# Side-chain changes in a nanobody against guanine deaminase

The target is a guanine deaminase from Alphaproteobacteria, possibly one domain of a larger protein. The binder is a 121-residue nanobody.

Target sequence: MQIGRRGLLLATAAALSAHTTPSAAFSQKVVTRSADTLTDEERQHHERYMQMAIDLIDGGPPFGAVIVDHESGEVMCKGRNRGSSNRIYHGEMDAMINCGDEHPQLDWSRLTLYTTGEPCPMCMSAIIWNRIPRVVYATSIRKLTNIGLNQINLDTSTVAGAASFYSGEIISGILKDSTDKMFEDWMASR

Starting nanobody: QVQLQESGGGLVQAGGSLRLSCAASGRTSSIQIMGWFRQAPGKEREFVAAIIVAFGTTNYADSVKGRFTISRDNAKNTVYLQMNSLKPEDTAVYYCAAEAWGDFEPNEVYWGQGTQVTVSS

A model of the two together, with the target as the first chain:
Amino acid sequence: MQIGRRGLLLATAAALSAHTTPSAAFSQKVVTRSADTLTDEERQHHERYMQMAIDLIDGGPPFGAVIVDHESGEVMCKGRNRGSSNRIYHGEMDAMINCGDEHPQLDWSRLTLYTTGEPCPMCMSAIIWNRIPRVVYATSIRKLTNIGLNQINLDTSTVAGAASFYSGEIISGILKDSTDKMFEDWMASR
Amino acid sequence: QVQLQESGGGLVQAGGSLRLSCAASGRTSSIQIMGWFRQAPGKEREFVAAIIVAFGTTNYADSVKGRFTISRDNAKNTVYLQMNSLKPEDTAVYYCAAEAWGDFEPNEVYWGQGTQVTVSS
């Protein structure tokens, strides 16, 4: 191919091989955003579903989750902390198990998981294995730790970034002022 | 199982604009992320921009932020790179890339054949 300043263009047929490679191409496949950076329309959209997760809380620890199909806008499944029966049943785990049970043909690639607390490493690992492409949370792990809840102090984004096969979006802080207060009040009442 | 075809490259004066396209065909339903890389002569291939397919979330290299915009037409399985305020330093072969997930195997990475972008001073 020859390129001149007179604007003569030659289409190059010189191909570098267009082949699959065994290694990942993209090094940053997890995008993080905070509520403060969203448009009003985006934030209100996410707040609607986060409120539904909040509304599931009924006097126990204030962990609630809903999983929404982006195409239809429908809440596909719901979860809350059921740690009294099995300590791994965090709200997110409960919601994902219910999704699998209630919707055996679910297309997980279109889902958003809304949760009142930032997913712990266990829950984020389950989200990753289910390939749920978007997670929206309210109260952060750091906030939960600061008010005295037991947490594995490892950020959701760090867990997601460790999974070489996962691509997704994590949105923090949706309705966090409401959920921060709920966690504070719950801890104070213990 | 996925083929990527770039188009839209060419010669442009500094300060000008170009729009690159990348059409994906084949088993496109498992693609999670698509994007653009570039390679100038004598340099290593470098990341330019990416779009996460499910919700259209974008990410950019610092060197192109504010000048380049990646977007996707879901109906056509096509990704675009709008390149504005082009500089001679942007001269490179631009490659489209996609990663597709599998059940038990590592993700498959697909590359296009590349399209030349030349920015003259």

Both chains are numbered sequentially, without antibody numbering conventions. The site combines target loop residues, including A24 to F26, K29, R131, P133 and F165, with strand residues such as V31, R134 and E169. All three of the nanobody's CDR loops and part of its framework touch this surface.

Nothing here is measured: the structures are predicted, and each outcome comes from comparing computed interface scores. Each trial makes one change to the parent, the best design so far.

## Trial 1: A97P

Binder A97, at the base of CDR3, packs against target F26. Replacing it with proline leaves the score about level, and the parent stays.

Proline keeps the F26 contact, while binder Q32 and E99 each lose a hydrogen bond to the target backbone. Either compact, nonpolar residue appears to serve here.

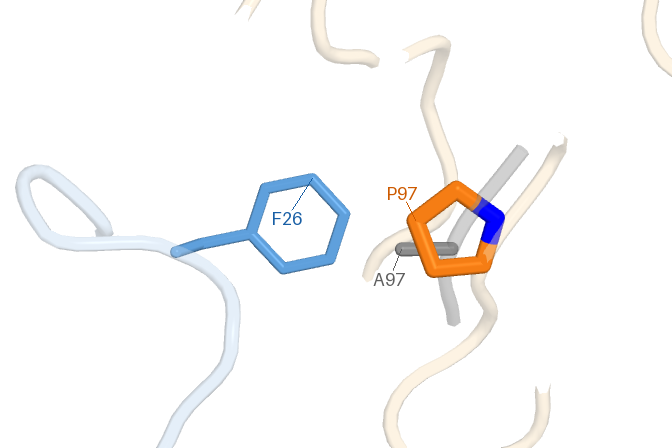
A97P beside target F26, with the old side chain in gray, the new one in orange and the target in blue. Throughout, dashed lines are the polar contacts of just the one model drawn; a bond that most other predictions lack is treated as absent in the text.

## Trial 2: I33W

In CDR1, binder I33 lies against target F26 and K29. The tryptophan variant is far inferior by the score and is discarded.

The prediction cannot place it reliably on the target, so no new contacts can be assigned. The indole ring may be too large for the space that isoleucine fills.

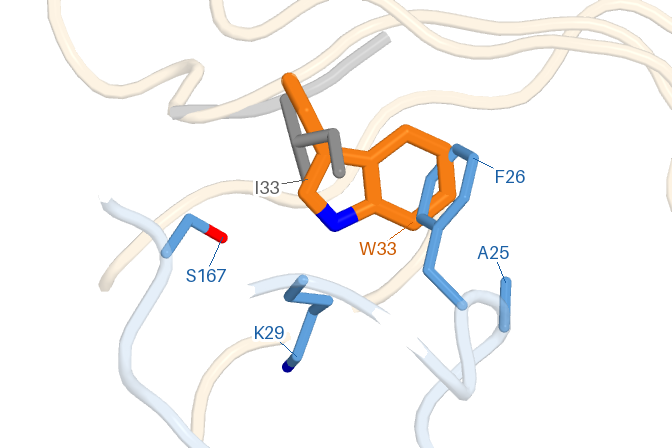
I33W laid onto the parent's pose, with target A25, F26, K29 and S167.

## Trial 3: A98M

Binder A98 in CDR3 only grazes target F26. With methionine here, the score shows no real difference, so alanine remains.

The longer side chain also just brushes F26, suggesting that its extra bulk adds little to the interface. Binder Q32 loses its contacts with target S167, and binder E99 its hydrogen bond to target A25, at no evident net cost.

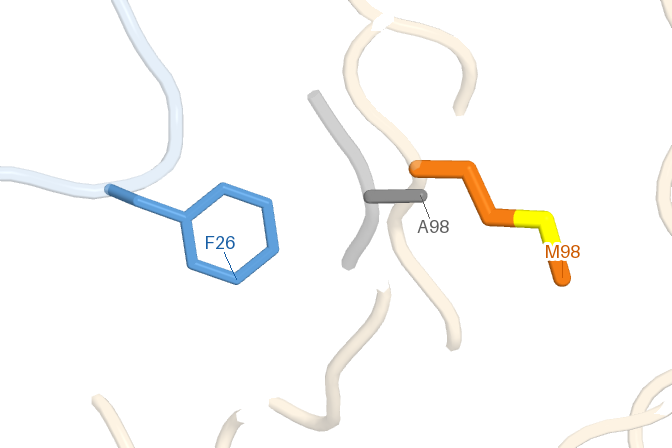
A98M beside target F26.

## Trial 4: T57D

Binder T57 in CDR2 packs against target V31 and E169 and hydrogen-bonds to the latter. By the score, aspartate is inferior, and the parent is retained.

The nanobody adopts a different pose, in which D57 makes only glancing contact with target F26 and V31. A likely cause is that a hydroxyl able to donate a hydrogen bond to E169 has become a carboxylate that repels it.

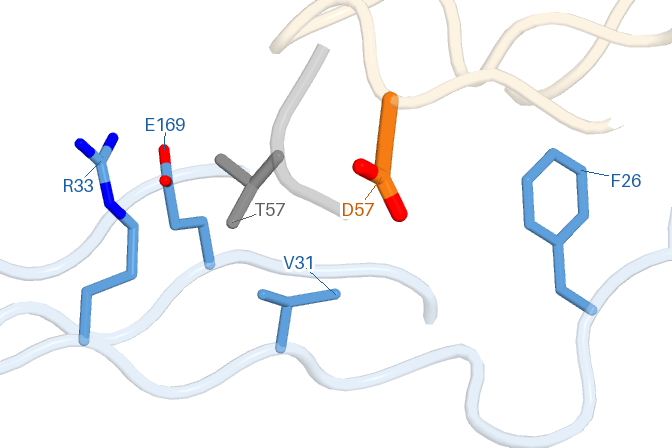
T57D with target F26, V31, R33 and E169.

## Trial 5: N59G

Also in CDR2, binder N59 lightly touches target Q28 and V31. Glycine gives a design that is inferior by the score, and it is dropped.

G59 has no steady contact with the target. Packing is also lost between binder Q32, I33 and F47 and target S167, K29 and F26, respectively. Even a lightly engaged side chain may help to seat the rest of the interface.

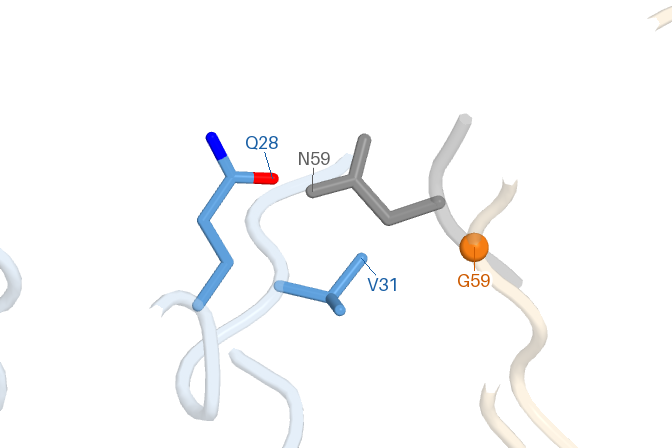
N59G with target Q28 and V31.

## Trial 6: T57S

Serine removes a methyl group from binder T57, the residue that contacts target V31 and E169. The variant is superior by the score and becomes the parent.

S57 preserves both the packing and the hydrogen bond to E169. Elsewhere, binder D103 gains a salt bridge with target R131, while binder Q32 loses its hydrogen bond to target S167. The smaller residue may let the loop settle more comfortably, but its own contacts do not explain the gain.

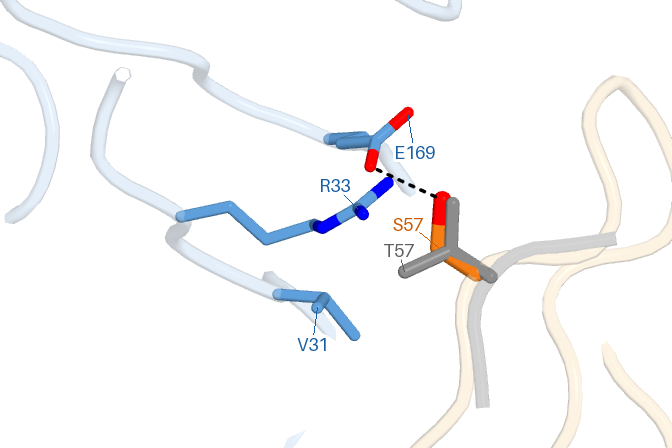
T57S with target V31, R33 and E169.

## Trial 7: N59I

Isoleucine now replaces binder N59, which still only skims target Q28 and V31. The score marks this design as far superior, and N59I is carried forward alongside T57S.

I59 packs against both residues, and binder I52 gains contact with target S167. The gain comes despite the loss of the D103 salt bridge and of packing between binder W101 and target F165. A branched hydrocarbon probably covers V31 and the methylene groups of Q28 better than a polar amide can.

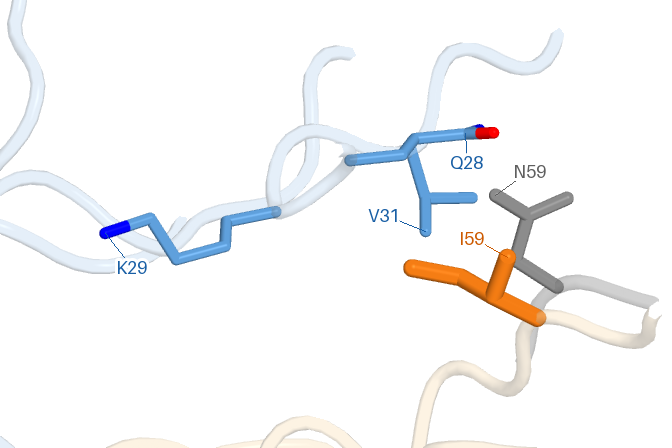
N59I with target Q28, K29 and V31.

## Trial 8: E99P

Binder E99 in CDR3 packs against target A25 and F26, hydrogen-bonds to their backbone and forms a salt bridge with target K29. Proline proves far inferior by the score, so glutamate stays.

Of these contacts, only packing against F26 survives. Binder F47 also loses target F26, and binder W101 and G102 lose target R131; new contacts from binder Q32 do not compensate. The missing carboxylate is a likely cause, although proline may also distort the loop.

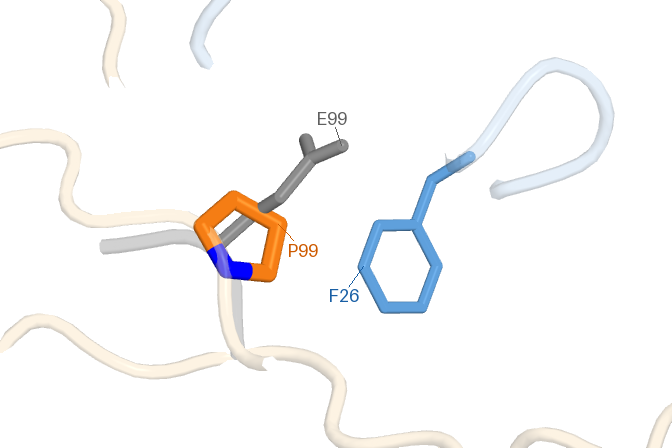
E99P beside target F26, with the parent laid onto the variant's pose.

## Trial 9: I59K

Binder I59, which rests on target Q28 and V31, is changed to lysine. The result is far inferior by the score, and isoleucine is kept.

K59 reaches V31 but no longer packs against Q28, and binder I52 loses target S167. Together with asparagine and glycine, this suggests that the position favors nonpolar bulk. Lysine's charge may also be unwelcome near target K29.

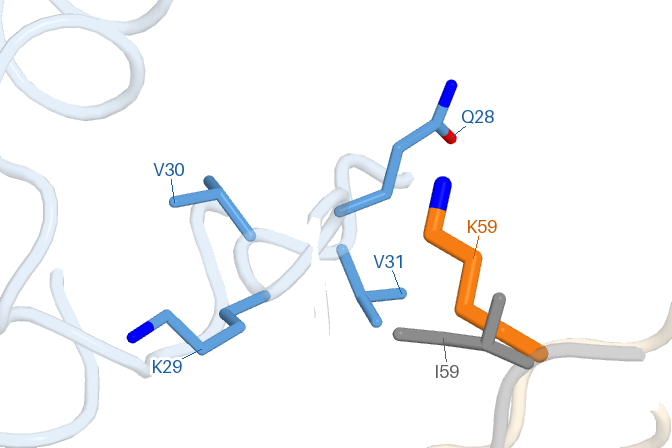
I59K with target Q28, K29, V30 and V31.

## Trial 10: A98S

Serine adds a hydroxyl to binder A98, at the fringe of target F26. The score is essentially unchanged, and the parent stands.

S98 makes the same faint contact. With alanine, methionine and serine performing alike, this side chain seems to contribute little to the modelled interface.

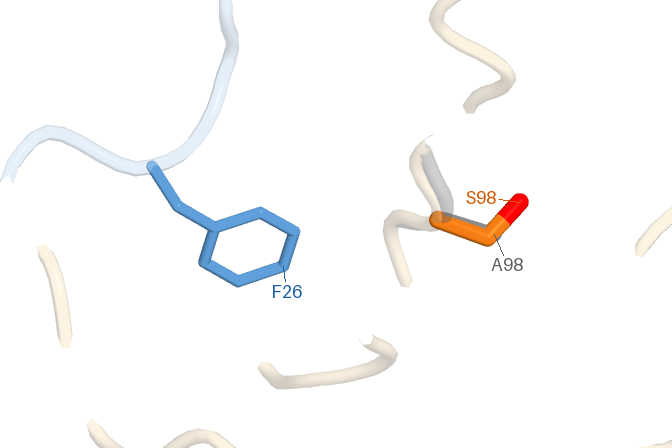
A98S beside target F26.

## Trial 11: F55R

Binder F55 in CDR2 packs against target H70, P133 and R134. Arginine makes the design far inferior by the score and is not adopted.

No dependable pose emerges. The change plausibly removes a flat, nonpolar surface suited to these side chains while bringing a positive charge close to R134.

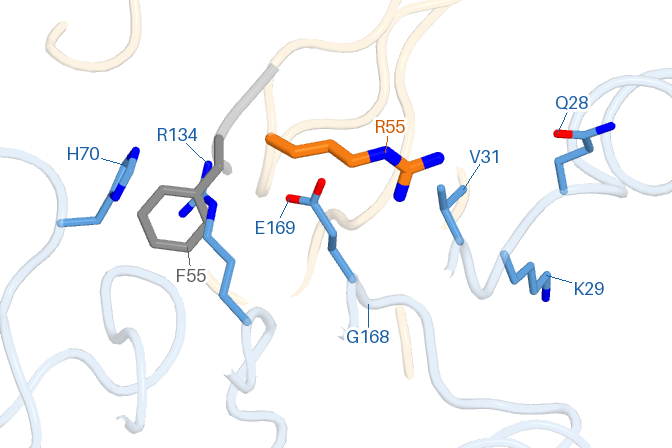
F55R with target residues including V31, H70, R134 and E169.

## Trial 12: V109T

Binder V109 in CDR3 contacts target A24. Threonine, similar in shape but more polar, scores about the same, and valine remains.

T109 only brushes target A24 and A25, and binder E99 loses its hydrogen bond to target F26. The packing at position 109 therefore appears to be a minor contribution.

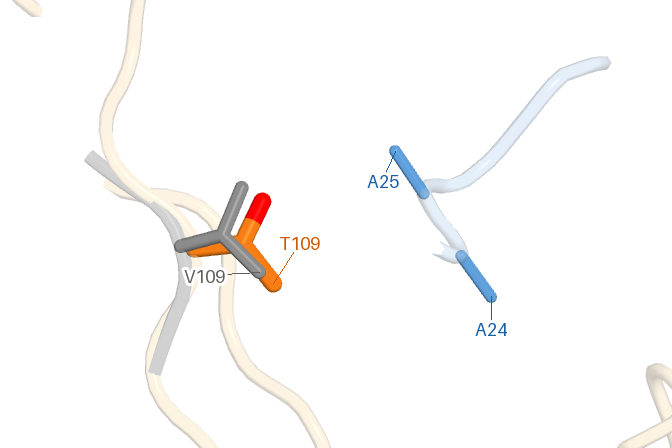
V109T with target A24 and A25, the parent laid onto the variant's pose.

## Trial 13: S57Y

Binder S57 touches target V31 and hydrogen-bonds to target E169. With tyrosine in its place, the design is far inferior by the score, so serine is retained.

Y57 still meets V31, but the hydrogen bond disappears. Binder I52 loses target V31 and S167, and binder I33 loses target K29. The ring probably carries its hydroxyl too far out and displaces neighboring side chains.

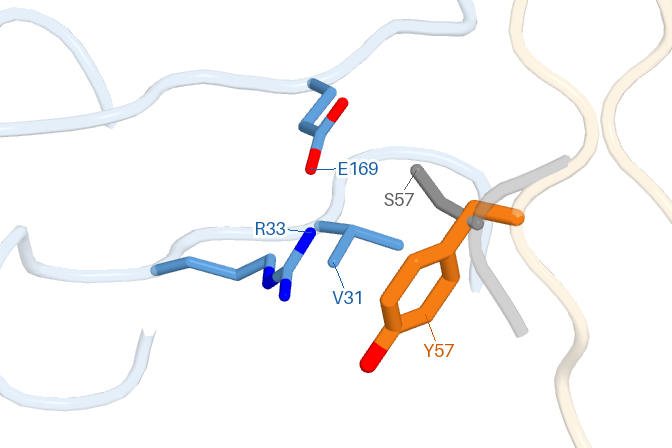
S57Y with target V31, R33 and E169.

## Trial 14: I33G

Glycine removes the side chain that binder I33 places against target F26 and K29. By the score this variant is far inferior, and it is set aside.

As with tryptophan, the prediction finds no convincing placement. Glycine may leave a cavity or loosen CDR1, and the two results together suggest a need for intermediate size.

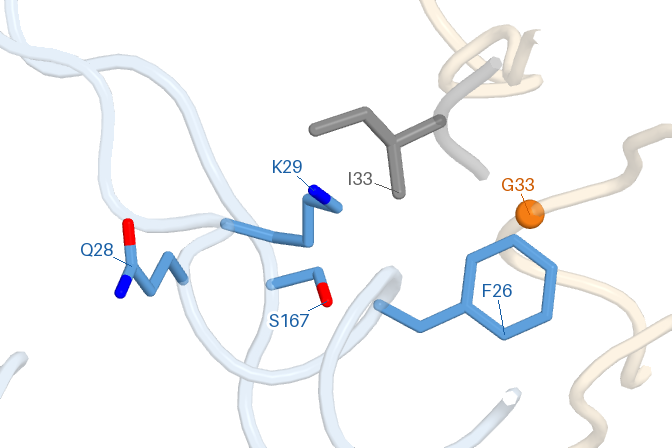
I33G with target F26, Q28, K29 and S167.

## Trial 15: I33L

Leucine, an isomer of isoleucine, takes the place of binder I33 against target F26 and K29. The two designs are about even by the score, and the parent stays.

L33 keeps both contacts. Binder I59 gains packing against target K29, while binder I52 loses target S167 and binder E99 its hydrogen bond to target F26. Volume and nonpolar character seem to matter more here than the exact branching.

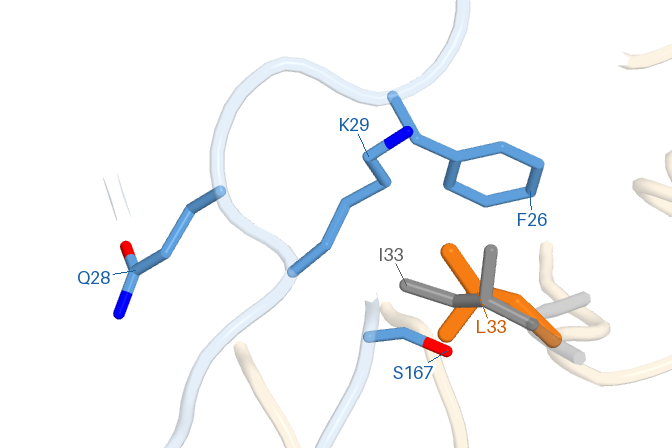
I33L with target F26, Q28, K29 and S167.

## Trial 16: W101D

Binder W101 in CDR3 packs against target R131. Aspartate is superior by the score, and this variant becomes the parent.

D101 forms a salt bridge with R131, although binder G102 loses its backbone hydrogen bond to that residue. Pairing the arginine with an opposite charge appears to be worth more than covering it with an aromatic ring.

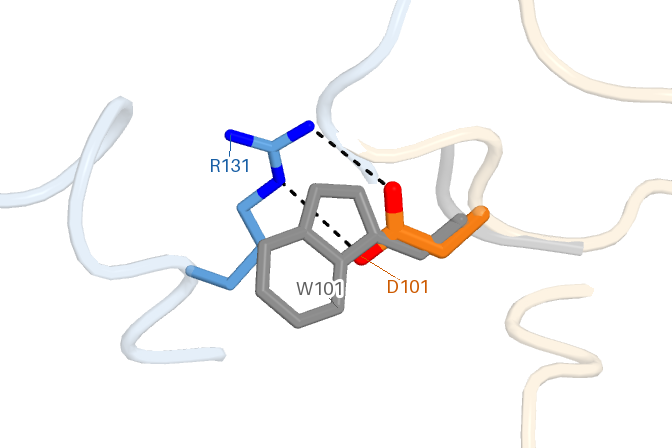
W101D beside target R131.

## The resulting design: T57S/N59I/W101D

The best design overall carries T57S/N59I/W101D. It is far superior to the starting nanobody by the score, and its interface is predicted with confidence, although real binding remains untested.

Final nanobody: QVQLQESGGGLVQAGGSLRLSCAASGRTSSIQIMGWFRQAPGKEREFVAAIIVAFGSTIYADSVKGRFTISRDNAKNTVYLQMNSLKPEDTAVYYCAAEADGDFEPNEVYWGQGTQVTVSS

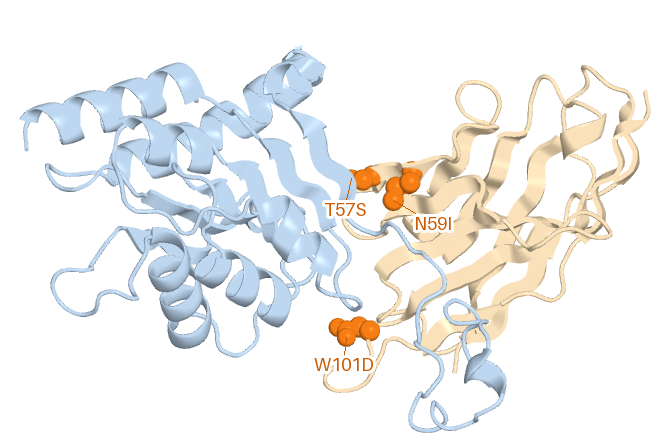
The whole final complex, with the target in pale blue, the binder in pale orange and the changed side chains as orange spheres.

## What this target wants from a binder

The predictions favor a largely nonpolar enclosure for target F26, formed by binder I33, F37, F47, A50 and A97. Position 33 suits a medium-sized aliphatic residue, isoleucine or leucine, and neither glycine nor tryptophan. Alongside it, binder E99 is best preserved for its hydrogen bonds to the target backbone and its salt bridge with target K29.

In CDR2, the predictions favor phenylalanine over arginine at position 55, against target H70, L111, P133 and R134. Position 57 calls for a small hydroxyl-bearing residue, preferably serine, to bond with target E169; an acid or a large ring is to be avoided. At position 59, isoleucine on target Q28 and V31 gives the largest predicted gain, with asparagine, glycine and lysine all poorer.

In CDR3, aspartate at position 101 is favored opposite target R131, and proline should be kept out of position 99. Binder positions 97, 98 and 109 tolerate the changes tried, but none of those changes brings a predicted advantage.